# Reading an antibody interface with a NERD domain protein

The target is a NERD domain-containing protein from Methanobacteriales, possibly one domain of it: MLRGYVIFNDVKLPTCRGNISHIVIGEDKIVIETKNYSGHYIIDGGTWYKVKGDEEIELYKDPGRQVKYNILRLKEFLRENGIRKRIWMEAIIVMINNNATIHKQPPDYTVLGAS

The starting binder is an antibody Fv: VH: EVQLVQSGAEVKKPGSSVKVSCKASGYTLFDSILHWVRQAPGQSLEWIGYIGHKVGKTDYNQKFKNRATLTVDNPTNTAYMELSSLRSEDTAFYYCVNFKPDFDYWGQGTLVTVSS VL: DIQLTQSPSTLSASVGDRVTITCRASESLSDFLVTDLTWFQQKPGKAPKLLMYAYDFRASGVPSRFSGSGSGTEFTLTISSLQPDDFATYYCQQSFGDPYSFGQGTKVEVK

Modelled complex:
């Protein structure tokens, strides 16, 4: 256990249909999503593209939207359990397969490779 | 299937009270937060408050704090909104609402009319 | 308290038109990455129906002609090509701060 932090893995919330990969709680609240996607991705700010041959196809349902949805569900869960105060959270997406090219980091979350 | 079924329309005199019921099916009110919202005819929506029975927390829009009472009866899975000291300005459709981030469940609405 | 002001209050449009509705908040609705702004659609005699959440996410079953955008204090709902089913009143709502509040509404009516 890291000093000052508690890590929850594979969190299933009653308010969510999916799982949150990791929640790290300490002085800051950090939501970490790990993704095992096949293929290659390009991230340019808030926009994600999947590479298909010579083409880059813009994604609407991208990992950034998924992590924001999970944060919204986490906030709802906290409200349902009596925690209504505004809470600062950070979100990090880890692309486990190192299959992302990052031209510009998203403005409101961070994308990392595994290496 | 989630449903919220409300009691029927009511006509009330100024100064009296009204108690609107909201029966939930398809989920248990104990485990969730239920909101109450009203809408005067031709006007926008106004949040009254919520009740989170599991955590024993009820919170009100300050506008209604001394007049509104939100309760849940667990055996019948039924919520209640009571509004006292009624005025003509309280004439509205009253809704119980289960707000979820990606969908919502609304009662059908209960018209409360306050007139002499 | 957070006040939401919509513009315009009423909008006359024809089928096929691009429609834009604005919601302005009295303070920022963004908490680092989640913006608690919701759009509802309401037809006469019916309860409101969830349309958009977290400002730019479409609710289940909502057609792709509906989109949301914005940040901070200013948000828009866009209908790219108005359909007959889209004549209704639209409300923005915030659940960022207590009390929850709604915009005054924008009625989209037949030109």

HC and LC mark the binder's heavy- and light-chain residues, numbered sequentially along each chain. Residues without a chain label belong to the target. All structures and outcomes here are computed predictions, with binding judged from a model's assessment of the interface and never measured.

The site centres on a helical stretch from Arg65 to Asn81, where Tyr69, Ile71 and Leu72 form a hydrophobic patch among charged side chains. Beyond it lie a loop carrying Gly82, Arg84 and Arg86, and a strand with Trp88 and Met89. Each mutant is compared with the working design, the best so far.

## CDR-L3 and CDR-H2 near the end of the helix

For this binder, LC G97T is predicted to help binding greatly. In CDR-L3, LC Gly97 only grazes Arg86, and the threonine has no persistent target contact. Elsewhere, HC Lys100 loses its salt bridge to Glu76. These contacts do not explain the gain, though threonine may restrict the loop to a useful shape. The substitution enters the working design.

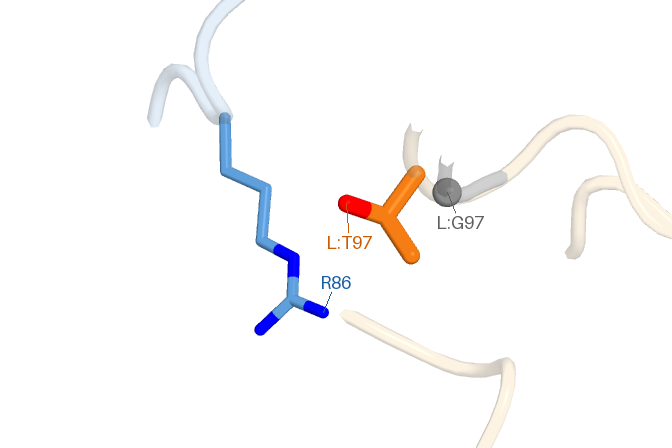
LC G97T near Arg86, with the old side chain gray, the new one orange and the target blue. Here and below, any dashes link polar atoms that lie close in one sampled model; the text counts only contacts that most of the models share.

Model output for HC K57Q: essentially unaltered binding to the target. HC Lys57, in CDR-H2, has no steady partner, whereas glutamine rests against Gly82 and hydrogen-bonds to its backbone. Such a bond may merely replace one with water. The working design is unchanged.

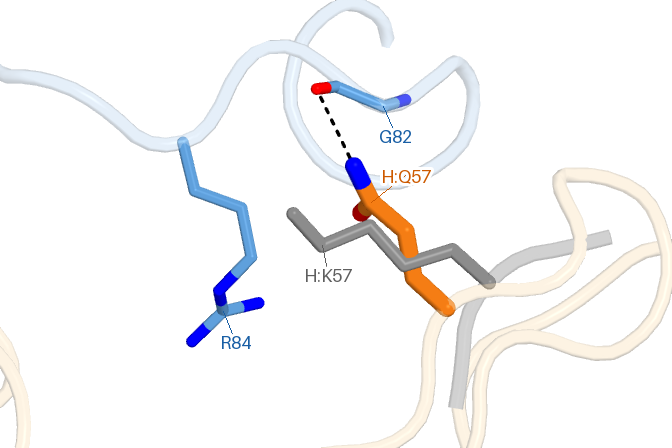
HC K57Q with target Gly82 and Arg84.

In this binder, HC G52L is not expected to alter binding appreciably. Leucine gives this CDR-H2 position a contact with Glu80 that glycine lacks, but HC Pro101 loses touch with Arg73. The two changes may cancel, and the working design stays as it is.

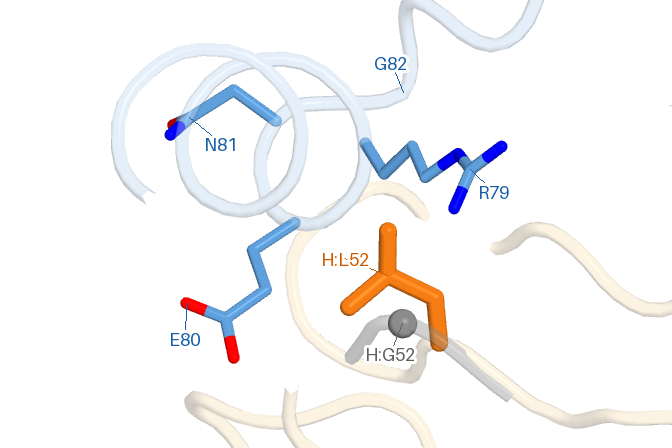
HC G52L beside target Arg79 through Gly82.

## Contacts along the helix and its flanks

For this binder, HC Y50H + HC P101D + HC F103L + LC F32W is predicted to hinder binding severely. Beforehand, HC Tyr50 in CDR-H2 lies against Arg84, and LC Phe32 in CDR-L1 against Trp88. In CDR-H3, HC Pro101 meets Leu72, Arg73 and Glu76, while HC Phe103 skims Arg73. The mutant cannot be placed reliably and is dropped. Aspartate near Glu76 could be repelled, but no single substitution can be blamed.

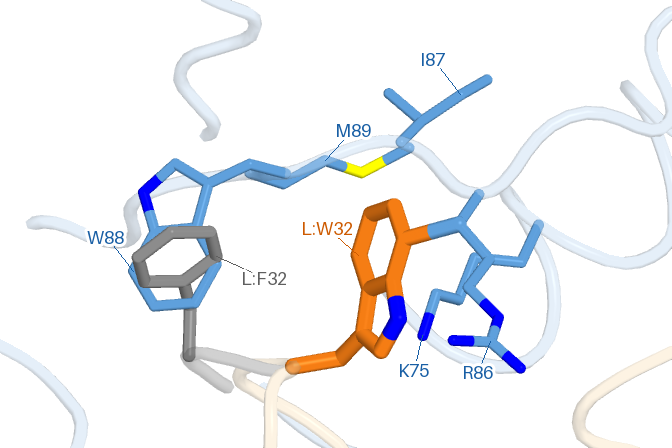
LC F32W with target Lys75 and Arg86 through Met89.

Model output for HC V55S: greatly impaired binding to the target. HC Val55, in CDR-H2, sits against Asn81, and with the smaller, polar serine no dependable complex emerges. That contact alone hardly explains so large a loss, so valine may also support the loop's shape. Valine stays.

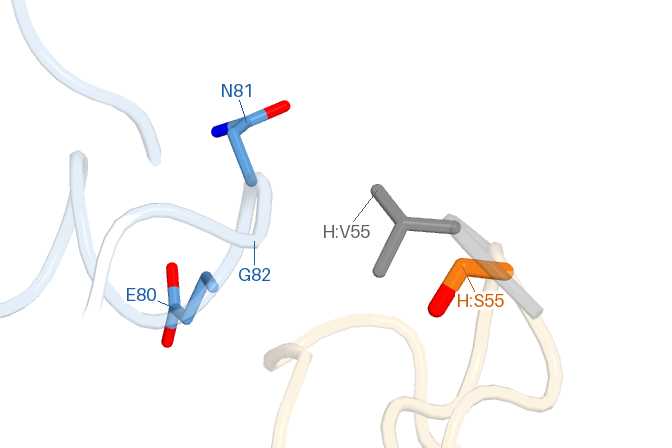
HC V55S laid onto the earlier design's pose, near target Glu80, Asn81 and Gly82.

In this binder, HC S32F + HC I33M + LC D56L + LC D98E sharply reduces predicted binding. In the working design's CDR-H1, HC Ser32 brushes Glu80 and HC Ile33 rests on Arg79 and Glu80. LC Asp56 in CDR-L2 holds Arg65 by a salt bridge and a backbone hydrogen bond, and LC Asp98 in CDR-L3 pairs with Arg84. Lost charge or added bulk could be responsible, but the effects are inseparable and the mutant's placement is uncertain. It is discarded.

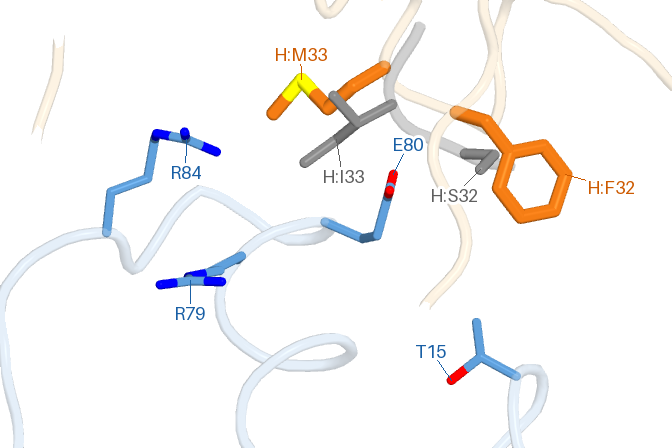
HC S32F + HC I33M with target Thr15, Arg79, Glu80 and Arg84.

For this binder, LC Y53G is expected to hinder binding greatly. LC Tyr53 is a framework residue, yet it leans on Leu72. Glycine removes the whole ring, probably leaving a gap over the hydrophobic patch, although the model finds no trustworthy arrangement to inspect. Tyrosine is retained.

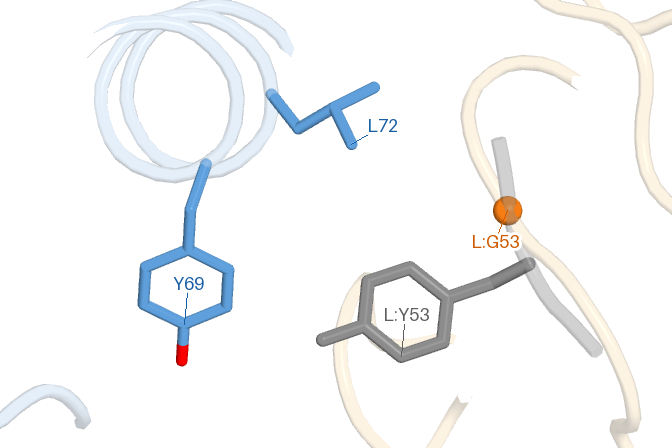
LC Y53G facing target Tyr69 and Leu72.

## Light-chain loops and the basic side chains

Model output for LC D31E: about the same binding to the target. LC Asp31, in CDR-L1, scarcely reaches Arg86, while the longer glutamate forms a salt bridge with it. The cost of desolvating and ordering flexible charged groups may offset their attraction. The working design keeps aspartate.

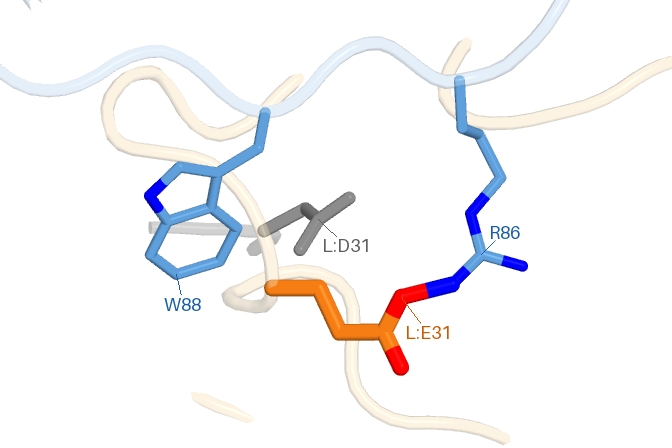
LC D31E with target Arg86 and Trp88.

In this binder, LC S95R leaves computed binding about level. The backbone hydrogen bond at this CDR-L3 position moves from Arg79 to Lys75. LC Glu27 gains a salt bridge to Arg86, LC Leu33 reaches Tyr109, and LC Phe57 meets Lys68. Meanwhile, HC Ile33 and LC Asp36 release Arg79, and LC Ala54 leaves Leu72. This looks like an even trade, and serine stays.

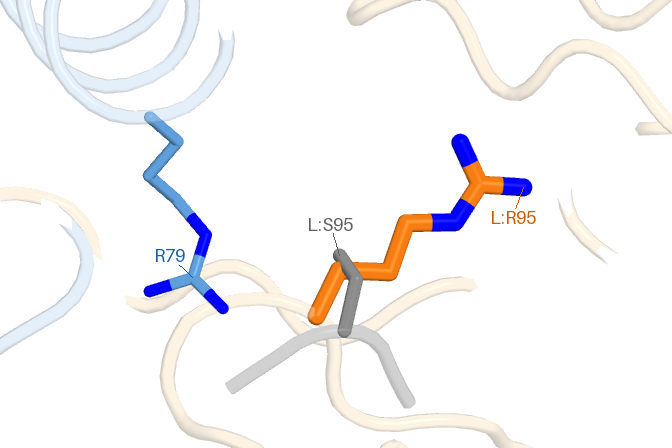
LC S95R near target Arg79.

For this binder, LC F57E is predicted to hinder binding. LC Phe57, in CDR-L2, lies against Arg65. Glutamate instead forms salt bridges with Arg65 and Lys68, and LC Asp56 also pairs with Lys68. However, the hydrogen bond from HC Asp102 to Tyr69 disappears, as do the backbone hydrogen bond between LC Asp56 and Arg65 and the contact of LC Val34 with Lys68. Charge pairing apparently fails to replace the fit the ring supports, and phenylalanine remains.

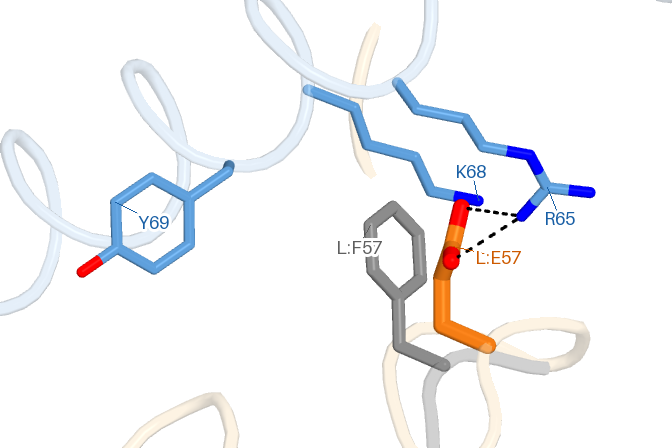
LC F57E with target Arg65, Lys68 and Tyr69.

## The target's loop and strand

Model output for HC G52L + HC K57Q + LC F32G + LC F96Y: improved binding to the target. HC Leu52 and HC Gln57 again give previously unengaged positions contacts with Glu80 and Gly82. LC Gly32 gives up the phenylalanine's packing against Trp88 and only grazes Trp88, Met89 and Asp108. In CDR-L3, LC Tyr96 keeps the ring contact with Arg86 and adds a hydrogen bond to it.

Nearby, LC Asp31 gains a salt bridge to Lys75 and a backbone-to-backbone hydrogen bond with Met89, and HC Lys54 bonds to the Glu80 backbone. HC Val55 leaves Asn81, and LC Asp36 loses its bridge to Arg79. Glycine may let CDR-L1 approach the strand, but the credit belongs to the set: each HC substitution is about neutral alone, and neither LC substitution is isolated. All four join the working design.

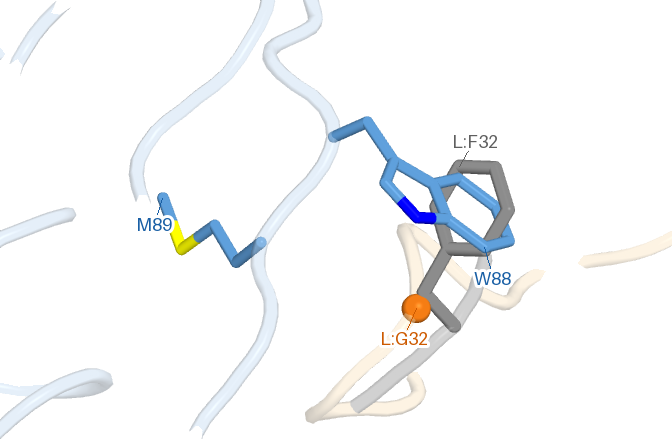
LC F32G beside target Trp88 and Met89.

## In and around CDR-L2

In this binder, LC Y53F does not appreciably alter modelled binding. Phenylalanine covers Tyr69 and Leu72 just as tyrosine does. Together with the glycine mutant, this suggests that the ring matters and the hydroxyl is dispensable. The working design keeps tyrosine.

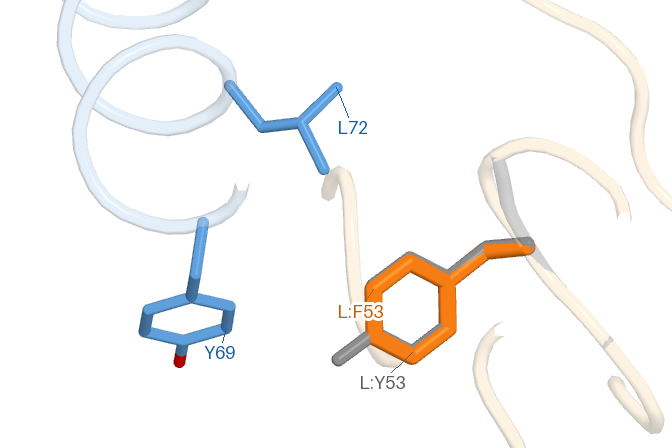
LC Y53F facing target Tyr69 and Leu72.

For this binder, LC R58G is expected to hinder binding. LC Arg58 lies against Tyr60, in a target loop, and makes a backbone hydrogen bond to it. Glycine maintains neither contact, so the side chain probably helps position the backbone too. Arginine stays.

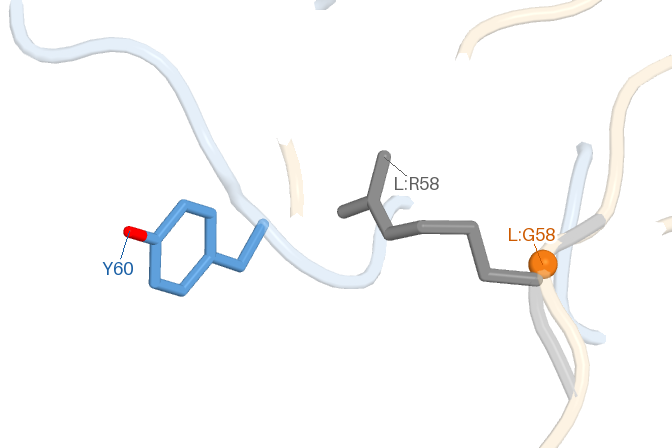
LC R58G near target Tyr60.

## The surface around Glu80 and Arg86

Model output for HC L52T + LC D31N + LC G32Y + LC Y96D: impaired binding to the target. HC Thr52 still touches Glu80, but LC Asn31 loses the bonds to Lys75 and Met89, merely brushing Arg86 and Trp88. LC Tyr32 rests on Arg86 rather than skimming the strand. LC Asp96 trades the tyrosine's contacts for salt bridges to Lys75 and Arg86 and a backbone hydrogen bond to Arg79.

HC Val55 regains Asn81, but HC Lys54 and HC Gln57 lose their bonds to the target backbone, and LC Leu33 leaves Lys68. Lost backbone pairing may outweigh the new salt bridges, though no substitution can be singled out. None is kept.

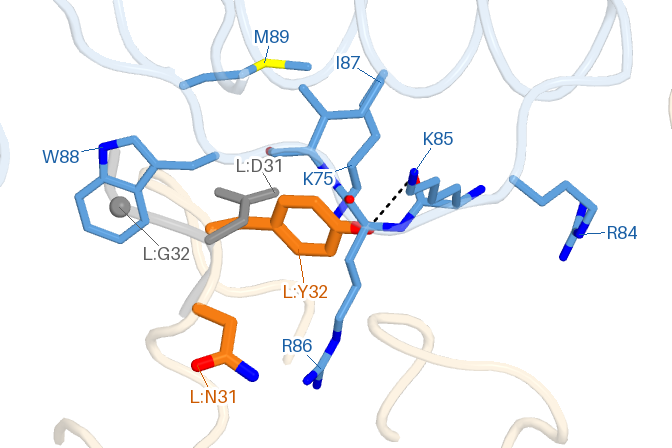
LC D31N + LC G32Y with target Lys75 and Arg84 through Met89.

## The whole interface

The best design carries HC G52L + HC K57Q + LC F32G + LC F96Y + LC G97T. It is predicted to bind far better than the start, with moderate confidence in the modelled interface.

Its sequence is: VH: EVQLVQSGAEVKKPGSSVKVSCKASGYTLFDSILHWVRQAPGQSLEWIGYILHKVGQTDYNQKFKNRATLTVDNPTNTAYMELSSLRSEDTAFYYCVNFKPDFDYWGQGTLVTVSS VL: DIQLTQSPSTLSASVGDRVTITCRASESLSDGLVTDLTWFQQKPGKAPKLLMYAYDFRASGVPSRFSGSGSGTEFTLTISSLQPDDFATYYCQQSYTDPYSFGQGTKVEVK

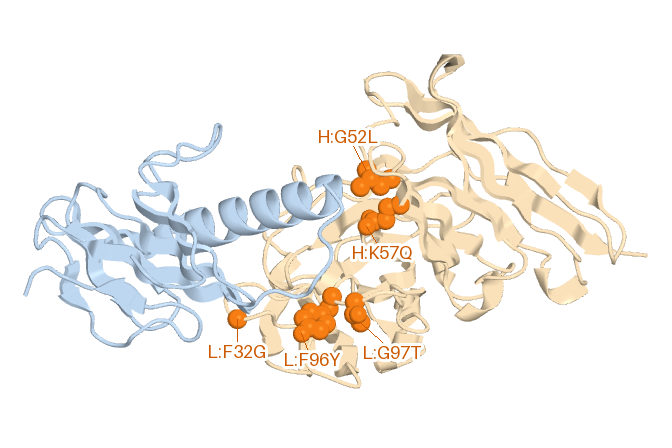
The final complex, with the target pale blue, the binder pale orange and side chains that differ from the start as orange spheres.

The predictions favor a binder that covers the helix with nonpolar side chains: an aromatic ring at LC 53, phenylalanine at LC 57, and LC Leu33, LC Val34, HC Ile33 and HC Pro101. Around them, aspartates at LC 31, 36, 56 and 98 and HC 102 meet basic target residues, HC Lys100 pairs with Glu80, and LC Arg58 holds Tyr60.

They also favor threonine at LC 97 and valine at HC 55, possibly for loop shape. HC Leu52, HC Gln57, LC Gly32 and LC Tyr96 are favored as a set, which brings hydrogen bonds to the target backbone. They argue against glycine at LC 53 or 58, serine at HC 55 and glutamate at LC 57. Although this site is rich in positive charge, extra salt bridges alone do not reliably improve predicted binding.